# Antibody Fv variants against the RimO TRAM domain

Target, the TRAM domain of the ribosomal protein uS12 methylthiotransferase RimO from Rippkaea orientalis: QNCIGQTVPVLIEQENPQTGQLIGRSPRFAPEVDGLVYVQGEAPLNTIVPVQITHADVYDLYGKTNL

Starting Fv: VH: EVQLVQSGAEVKKPGSSVKVSCKASGGSISDQPYSWVRQAPGQGLEWMGGIFAGFNIINYAQKFQGRVTITADESTSTAYMELSSLRSEDTAVYYCAREGLPDRGLDIWGQGTLVTVSS VL: NFMLTQPHSVSESPGKTVTISCTRSSGSIDSDNLYWYQQRPGSAPTTVIYRGDERFSGVPDRFSGSIDSSSNSASLTISGLKTEDEADYYCQSYLKSPLSVVFGGGTKLTVL

Modelled complex:
Amino acid sequence: QNCIGQTVPVLIEQENPQTGQLIGRSPRFAPEVDGLVYVQGEAPLNTIVPVQITHADVYDLYGKTNL
Amino acid sequence: EVQLVQSGAEVKKPGSSVKVSCKASGGSISDQPYSWVRQAPGQGLEWMGGIFAGFNIINYAQKFQGRVTITADESTSTAYMELSSLRSEDTAVYYCAREGLPDRGLDIWGQGTLVTVSS
Amino acid sequence: NFMLTQPHSVSESPGKTVTISCTRSSGSIDSDNLYWYQQRPGSAPTTVIYRGDERFSGVPDRFSGSIDSSSNSASLTISGLKTEDEADYYCQSYLKSPLSVVFGGGTKLTVL
Repeated sequence: QNCIGQTVPVLIEQENPQTGQLIGRSPRFAPEVDGLVYVQGEAPLNTIVPVQITHADVYDLYGKTNL
Repeated sequence: EVQLVQSGAEVKKPGSSVKVSCKASGGSISDQPYSWVRQAPGQGLEWMGGIFAGFNIINYAQKFQGRVTITADESTSTAYMELSSLRSEDTAVYYCAREGLPDRGLDIWGQGTLVTVSS
Repeated sequence: NFMLTQPHSVSESPGKTVTISCTRSSGSIDSDNLYWYQQRPGSAPTTVIYRGDERFSGVPDRFSGSIDSSSNSASLTISGLKTEDEADYYCQSYLKSPLSVVFGGGTKLTVL
């Protein structure tokens, strides 16, 4: 599945306090998918925000918010 | 097109460190992840670690954890790999490679940097 | 942790077909993260196959890849062998936990 270029909803679950790197999961995907979404930008924890996907591997997605 | 240009060959003594550079000419070091792979004489390819600078993600192979440091300088579009506490077994050609294909697939390789560790 | 096992060497005559295997020791082999690289003597590796069976740009169609899930292996097949195909060939995949890129041990192809 190629999500690159798409905007998906992401629940922001964590922020690395040293780098500001956000990590979340997308509620759009099935529960058995155990991938993370690494997010550039700013968003409150425990909110769902739109994230434009810029890169992907088998397990995880990478994108940015505030678009 | 992006080219990966590495620093020149080095001769090192056991116990010292080496820092190899990899300049991404014609592209950005931060837009794609990059791997470091080495190859001892007559041996196969061995992954050392990688960096996705745009997301502040650095991963090290377990074998090299504690001895290898991978960094990037976005202003010069250059990645670096430093290997410390060198031994004769670390004699190898060290490659950087761009992970521009899905799922850690390598699409562009640097020319390699020979590091010889001898007393 | 898993290993990718390749034969140490294979040889065959020009014009013939050779198959190089790559067997995964644990966990299921997955075409989505299976790659083949060619390394000619004295040169950096170059990409031949990605996603198990897709040829990289500029790679001749006599190179093909396949996955056999029953033997948990991948294969690189080179038909119409040419002397220029003499090289080392590596398969590659990766493991998420702990994150590790894994190369096969490499196969030296000799074209006699």

Binder residues are labelled HC (heavy chain) or LC (light chain), and unlabelled residues belong to the target. Numbering is sequential along each chain, rather than by an antibody scheme. All structures and outcomes were predicted, not measured, and may not reflect real binding.

The site comprised a strand surface and neighbouring loops. In the starting design, CDR-H2 lay across Gln21, Tyr38, Gln40, His55, Tyr62 and Gly63 and reached Thr19, while CDR-H1 also met His55. CDR-H3, CDR-L1 and CDR-L3 engaged the loop from Asp57 to Asp60. Each variant was compared with the template, the best design so far, and its substitutions were carried forward only where stated.

## 1. HC F55L, HC N56S and LC Y94F

HC Phe55 lay against Gln21, Tyr38, Gln40, Tyr62 and Gly63, HC Asn56 against Thr19, and LC Tyr94 against Val58 and Tyr59. The predicted effect of the substitutions was weaker binding. No reliable pose emerged. Leucine may have covered the strands less fully than an aromatic ring, but its effect was not isolated.

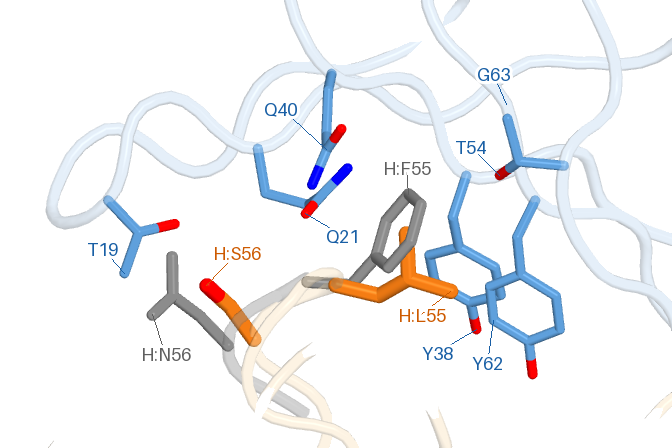
HC F55L and N56S are overlaid on the template pose near Thr19, Tyr38 and Tyr62, with old side chains gray, new ones orange and target residues blue. Here and below, any dashes link polar atoms that lie close in one sampled model; the discussion ignores those that don't recur across predictions.

## 2. HC N56D, HC D103E and LC Y94W

HC Asn56 touched Thr19, HC Asp103 met Asp57 and hydrogen-bonded to the Val58 backbone, and LC Tyr94 contacted Val58 and Tyr59. The variant was predicted to grip the target less firmly than the template. It could not be placed with confidence, so added charge and crowding at the loop remained only possible causes.

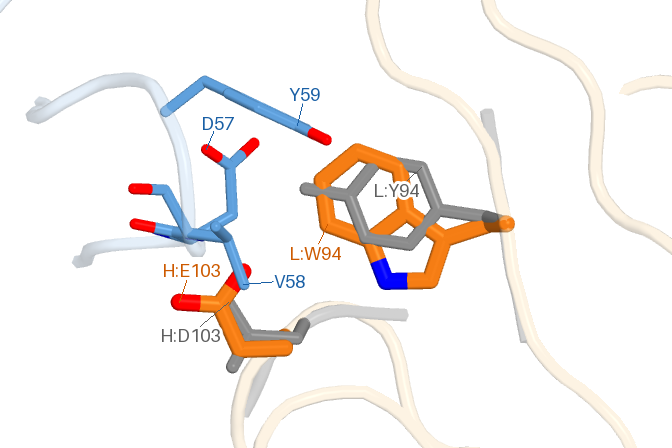
HC D103E and LC Y94W are overlaid on the template pose beside Asp57, Val58 and Tyr59.

## 3. HC P33H and LC K96W

HC Pro33 rested on His55, while LC Lys96 lay against Tyr59 and formed a salt bridge with Asp60. For this pair, computed binding was down. The pose was uncertain. Tryptophan cannot form a salt bridge, which offered one explanation, although the histidine may also have contributed.

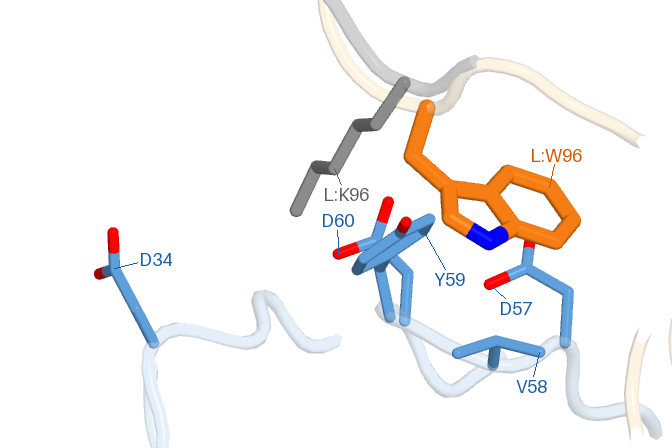
LC K96W is overlaid on the template pose near Asp34, Tyr59 and Asp60.

## 4. HC N56L, LC N33I and LC K96R

HC Asn56 contacted Thr19, LC Asn33 touched Val58, and LC Lys96 engaged Tyr59 and Asp60. The expected effect was much stronger binding, and the variant became the template.

HC Leu56 added packing and a backbone hydrogen bond with Gln21, LC Ile33 extended to Tyr59, and LC Arg96 kept the lysine's partners. Elsewhere, HC Leu101 gained His55, while HC Asp103 and LC Tyr94 lost their Val58 contacts. Replacing two amides with nonpolar side chains plausibly made burial more favorable, though the gain belonged to the substitutions jointly.

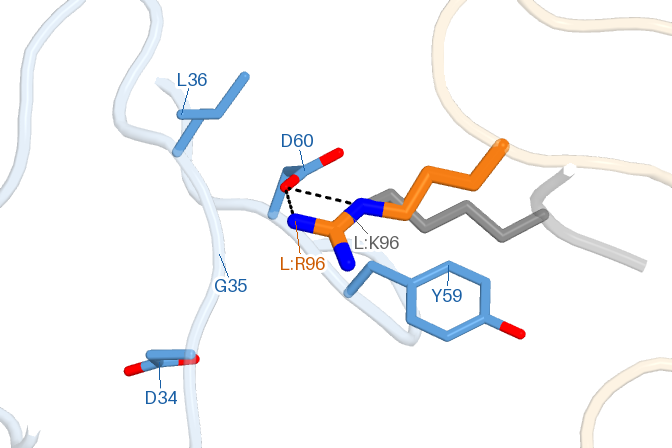
LC K96R is shown with Asp34, Tyr59 and Asp60.

## 5. HC D31N

HC Asp31 hydrogen-bonded through its backbone to His55. The substitution yielded a binder modelled to hold about as firmly as the template, and it was not retained. Asparagine kept the bond, as seemed reasonable for a main-chain contact.

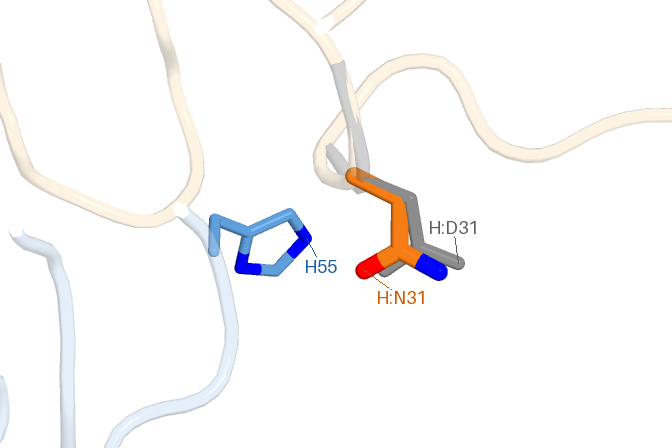
HC D31N is shown beside His55.

## 6. HC D31R, HC I57Y and LC S97G

HC Asp31 bonded to His55, HC Ile57 sat on Tyr38 and Tyr62, and LC Ser97 grazed Leu36, Tyr38 and Asp60. Predicted binding was sharply down, with no dependable pose. The new tyrosine may have been too bulky for its place, but charge reversal or a more flexible CDR-L3 could also have been responsible.

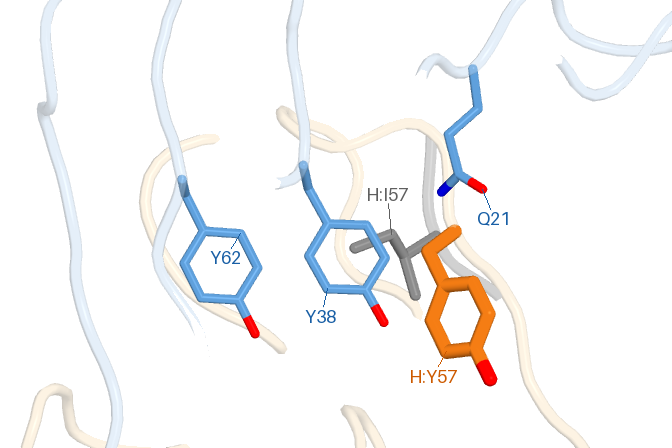
HC I57Y is overlaid on the template pose near Gln21, Tyr38 and Tyr62.

## 7. LC S97L

LC Ser97 made only glancing contact with Leu36, Tyr38 and Asp60. The modelled effect of leucine was stronger binding, and it entered the template. LC Leu97 settled against Leu36, probably burying nonpolar surface that the short, polar serine had left uncovered.

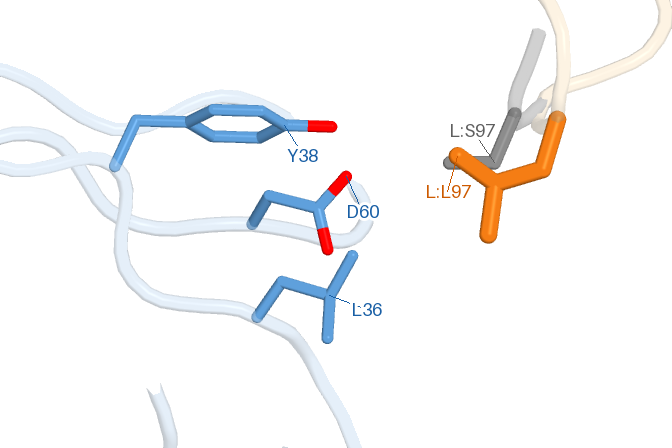
LC S97L is shown with Leu36, Tyr38 and Asp60.

## 8. LC R96K

LC Arg96 lay along Tyr59 and paired with Asp60. Restoring lysine gave a binder expected to grip less firmly. Both contacts persisted, so they did not explain the difference. Arginine's flat guanidinium group may simply have suited the ring and carboxylate better than a compact amine.

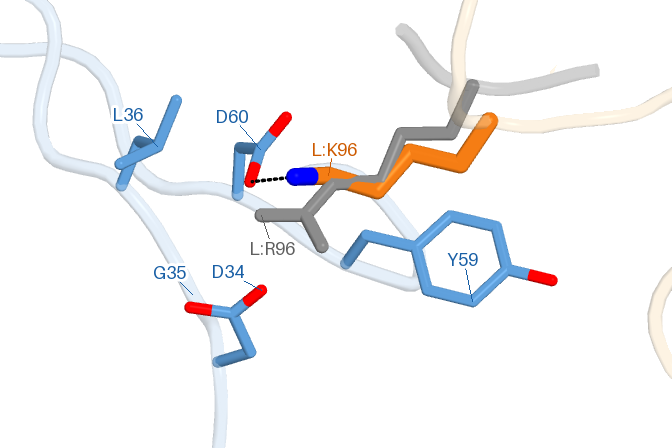
LC R96K is shown with Asp34, Tyr59 and Asp60.

## 9. HC P102V

HC Pro102 rested on Asp57 and shared a main-chain hydrogen bond with Val58. With valine, computed binding fell steeply. HC Val102 only brushed Asn2, Ile4 and His55 through Asp57, and HC Leu101 lost His55, although LC Asp32 gained Val58. Proline's constrained ring had probably held CDR-H3 in a shape that matched the target loop.

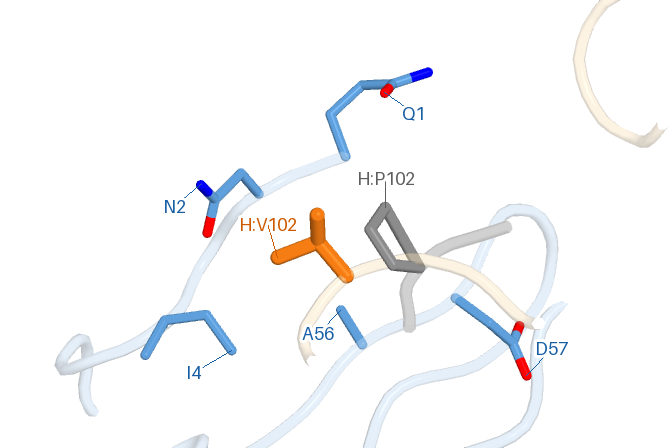
HC P102V is shown near Asn2, Ile4, Ala56 and Asp57.

## 10. HC L101M and HC R104W

HC Leu101 touched His55, while HC Arg104 formed a salt bridge with Asp57 and a hydrogen bond with Tyr62. The predicted effect was weaker binding. HC Met101 spread over His55, Ala56, Asp57 and Tyr62, but HC Trp104 found no stable partner and HC Pro102 lost its contacts. Broader packing apparently did not compensate for the missing polar interactions.

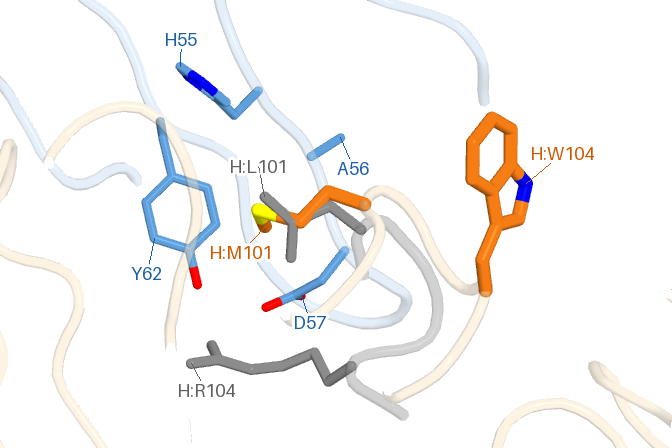
HC L101M and R104W are shown with His55, Ala56, Asp57 and Tyr62.

## 11. HC G54D and LC D32S

HC Gly54 made a backbone hydrogen bond to Gln40, and LC Asp32 lightly touched Val58. The resulting binder was predicted to grip more firmly and became the template. HC Asp54 merely skimmed Gln40, LC Ser32 remained marginal, and HC Leu56 gained Gly20. These contacts did not clearly explain the improvement, and neither substitution was tested alone.

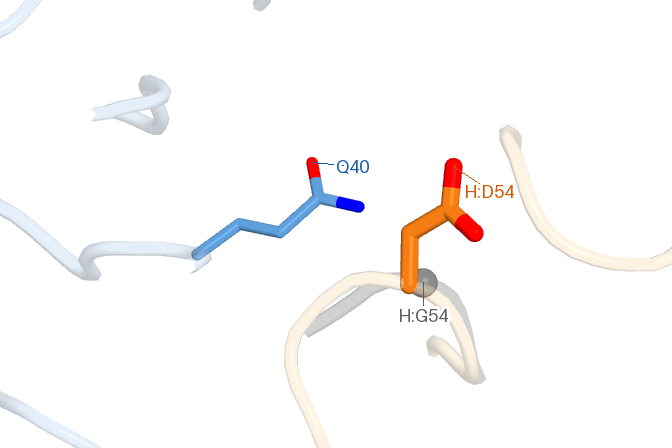
HC G54D is shown beside Gln40.

## 12. HC D31L, HC F55H and HC P102W

HC Asp31 bonded to His55, HC Phe55 covered Tyr38, Gln40, Tyr62 and Gly63, and HC Pro102 engaged Asp57 and Val58. Modelled binding was far down, and no pose was trustworthy. Losing the proline may have sufficed, given variant 9, although a more polar ring at HC 55 could have added to the cost.

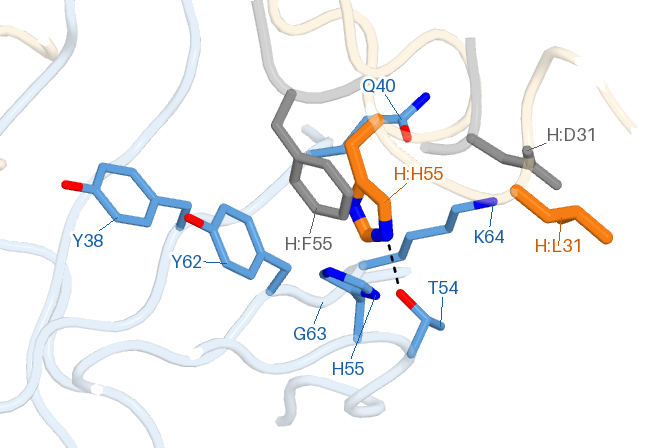
HC F55H and D31L are shown near Tyr38, Gln40, His55 and Tyr62.

## 13. LC R96L

In this template, LC Arg96 formed salt bridges with Asp34 and Asp60, hydrogen-bonded to the Asp34 backbone and lay against Tyr59. The expected effect of leucine was much weaker binding. Of these contacts, only Tyr59 remained. Packing on Gly20, Leu36 and Val58 was also lost, despite gains at Gln1 and Gln21. The acidic pair seemed to require a positive partner.

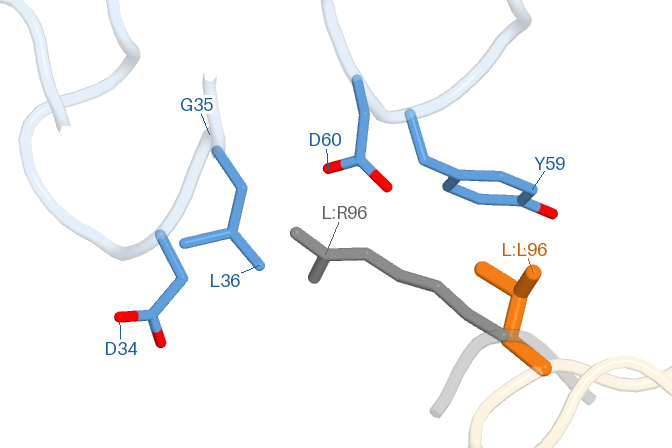
LC R96L is shown with Asp34, Tyr59 and Asp60.

## 14. LC R96K and LC L97I

LC Arg96 engaged Asp34, Tyr59 and Asp60, and LC Leu97 touched Leu36. The variant was computed to hold far less firmly. The pose shifted, and neither new residue kept a stable contact. Lysine had already been unfavorable alone, and β-branched isoleucine may have further disturbed the fit of CDR-L3.

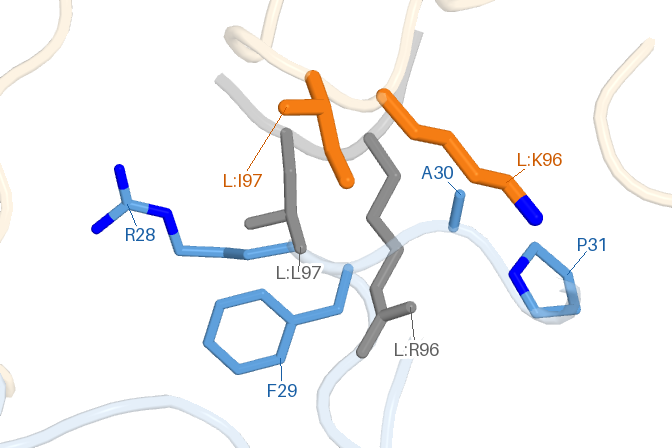
LC R96K and L97I are shown near Arg28, Phe29, Ala30 and Pro31, with the template overlaid on the variant's pose.

## 15. HC D31E and HC F55Y

HC Asp31 bonded to His55, and HC Phe55 lay over Tyr38, Gln40, Tyr62 and Gly63. Predicted binding dropped sharply. Yet HC Glu31 kept its bond, and HC Tyr55 retained the ring's contacts while adding Val39 and a hydrogen bond to Thr54. The contacts left the loss unexplained, though the cost of burying a hydroxyl was one possibility.

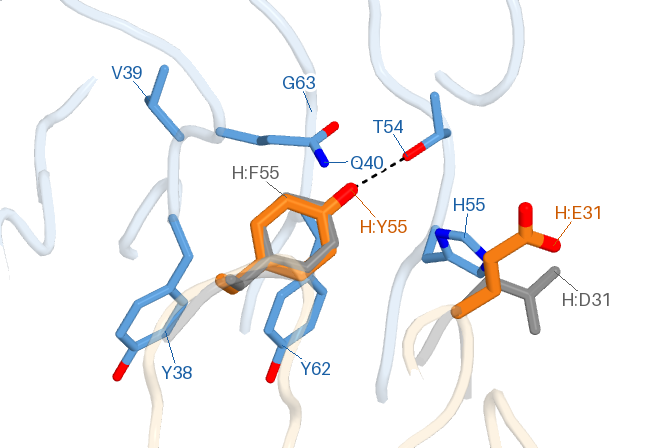
HC F55Y and D31E are shown with Tyr38, Val39, Thr54, His55 and Tyr62.

## 16. HC L56V and HC R104P

HC Leu56 spanned Thr19 to Gln21, and HC Arg104 engaged Asp57 and Tyr62. The computed effect was much weaker binding, without a reliable pose. Proline removed the charge and may have distorted CDR-H3, while the shorter valine may have covered less surface.

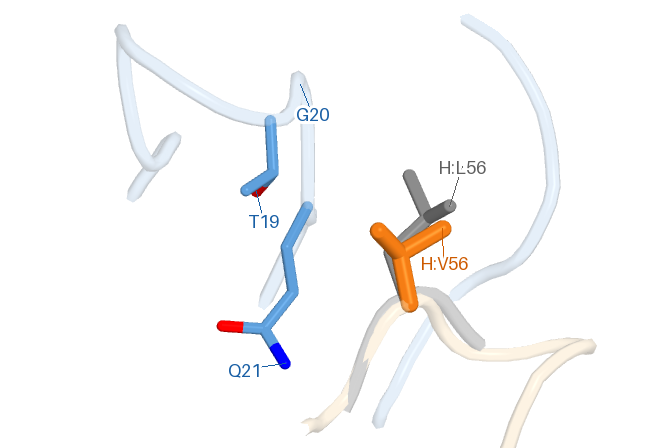
HC L56V is overlaid on the template pose beside Thr19, Gly20 and Gln21.

## 17. HC R104K and LC R96K

HC Arg104 bonded to Asp57 and Tyr62, while LC Arg96 engaged Asp34, Tyr59 and Asp60. The two lysines yielded a binder predicted to grip far less firmly. The pose moved, HC Lys104 had no steady partner, and LC Lys96 kept only Tyr59. HC Pro102 and LC Leu97 also lost their packing. Charge alone appeared insufficient, perhaps because lysine lacks arginine's reach and hydrogen-bonding geometry.

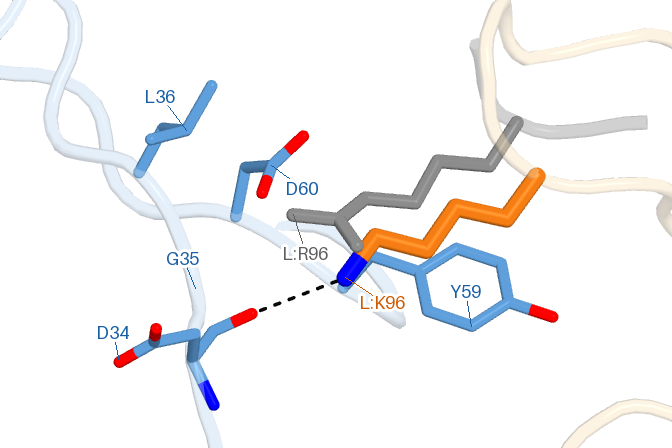
LC R96K is shown near Asp34, Leu36, Tyr59 and Asp60.

## Final design and target preferences

Variant 11 was the best design overall: VH: EVQLVQSGAEVKKPGSSVKVSCKASGGSISDQPYSWVRQAPGQGLEWMGGIFADFLIINYAQKFQGRVTITADESTSTAYMELSSLRSEDTAVYYCAREGLPDRGLDIWGQGTLVTVSS VL: NFMLTQPHSVSESPGKTVTISCTRSSGSIDSSILYWYQQRPGSAPTTVIYRGDERFSGVPDRFSGSIDSSSNSASLTISGLKTEDEADYYCQSYLRLPLSVVFGGGTKLTVL

It carried HC G54D and N56L with LC D32S, N33I, K96R and S97L, and was predicted to bind far more strongly than the starting Fv.

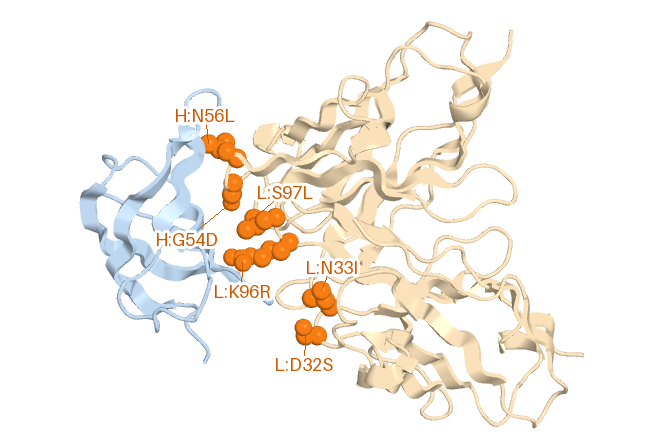
The final complex is shown with the target pale blue, the binder pale orange and side chains that differ from the start as orange spheres.

The predictions favored a nonpolar surface over the strands, supplied by HC Phe52, HC Phe55 and HC Ile57 around Tyr38, His55 and Tyr62, with HC Leu101 on His55. They also favored aliphatic side chains facing the loops: LC Leu97 on Leu36 and, as part of a combined change, HC Leu56 along Thr19 to Gln21 and LC Ile33 on Val58 and Tyr59. LC Tyr94 added packing on Tyr59.

The target's acidic residues were best matched by arginine, at LC 96 for Asp34 and Asp60 and, on less direct evidence, at HC 104 for Asp57. Proline at HC 102 supported main-chain pairing with Val58, while HC 31 bonded through its backbone and accepted either aspartate or asparagine.

The clearest changes to avoid were lysine or leucine at LC 96 and valine at HC 102. Every variant that replaced HC Phe55 or HC Arg104 also lowered predicted binding, although always alongside other substitutions, and neither conserved charge nor extra contacts ensured a good result.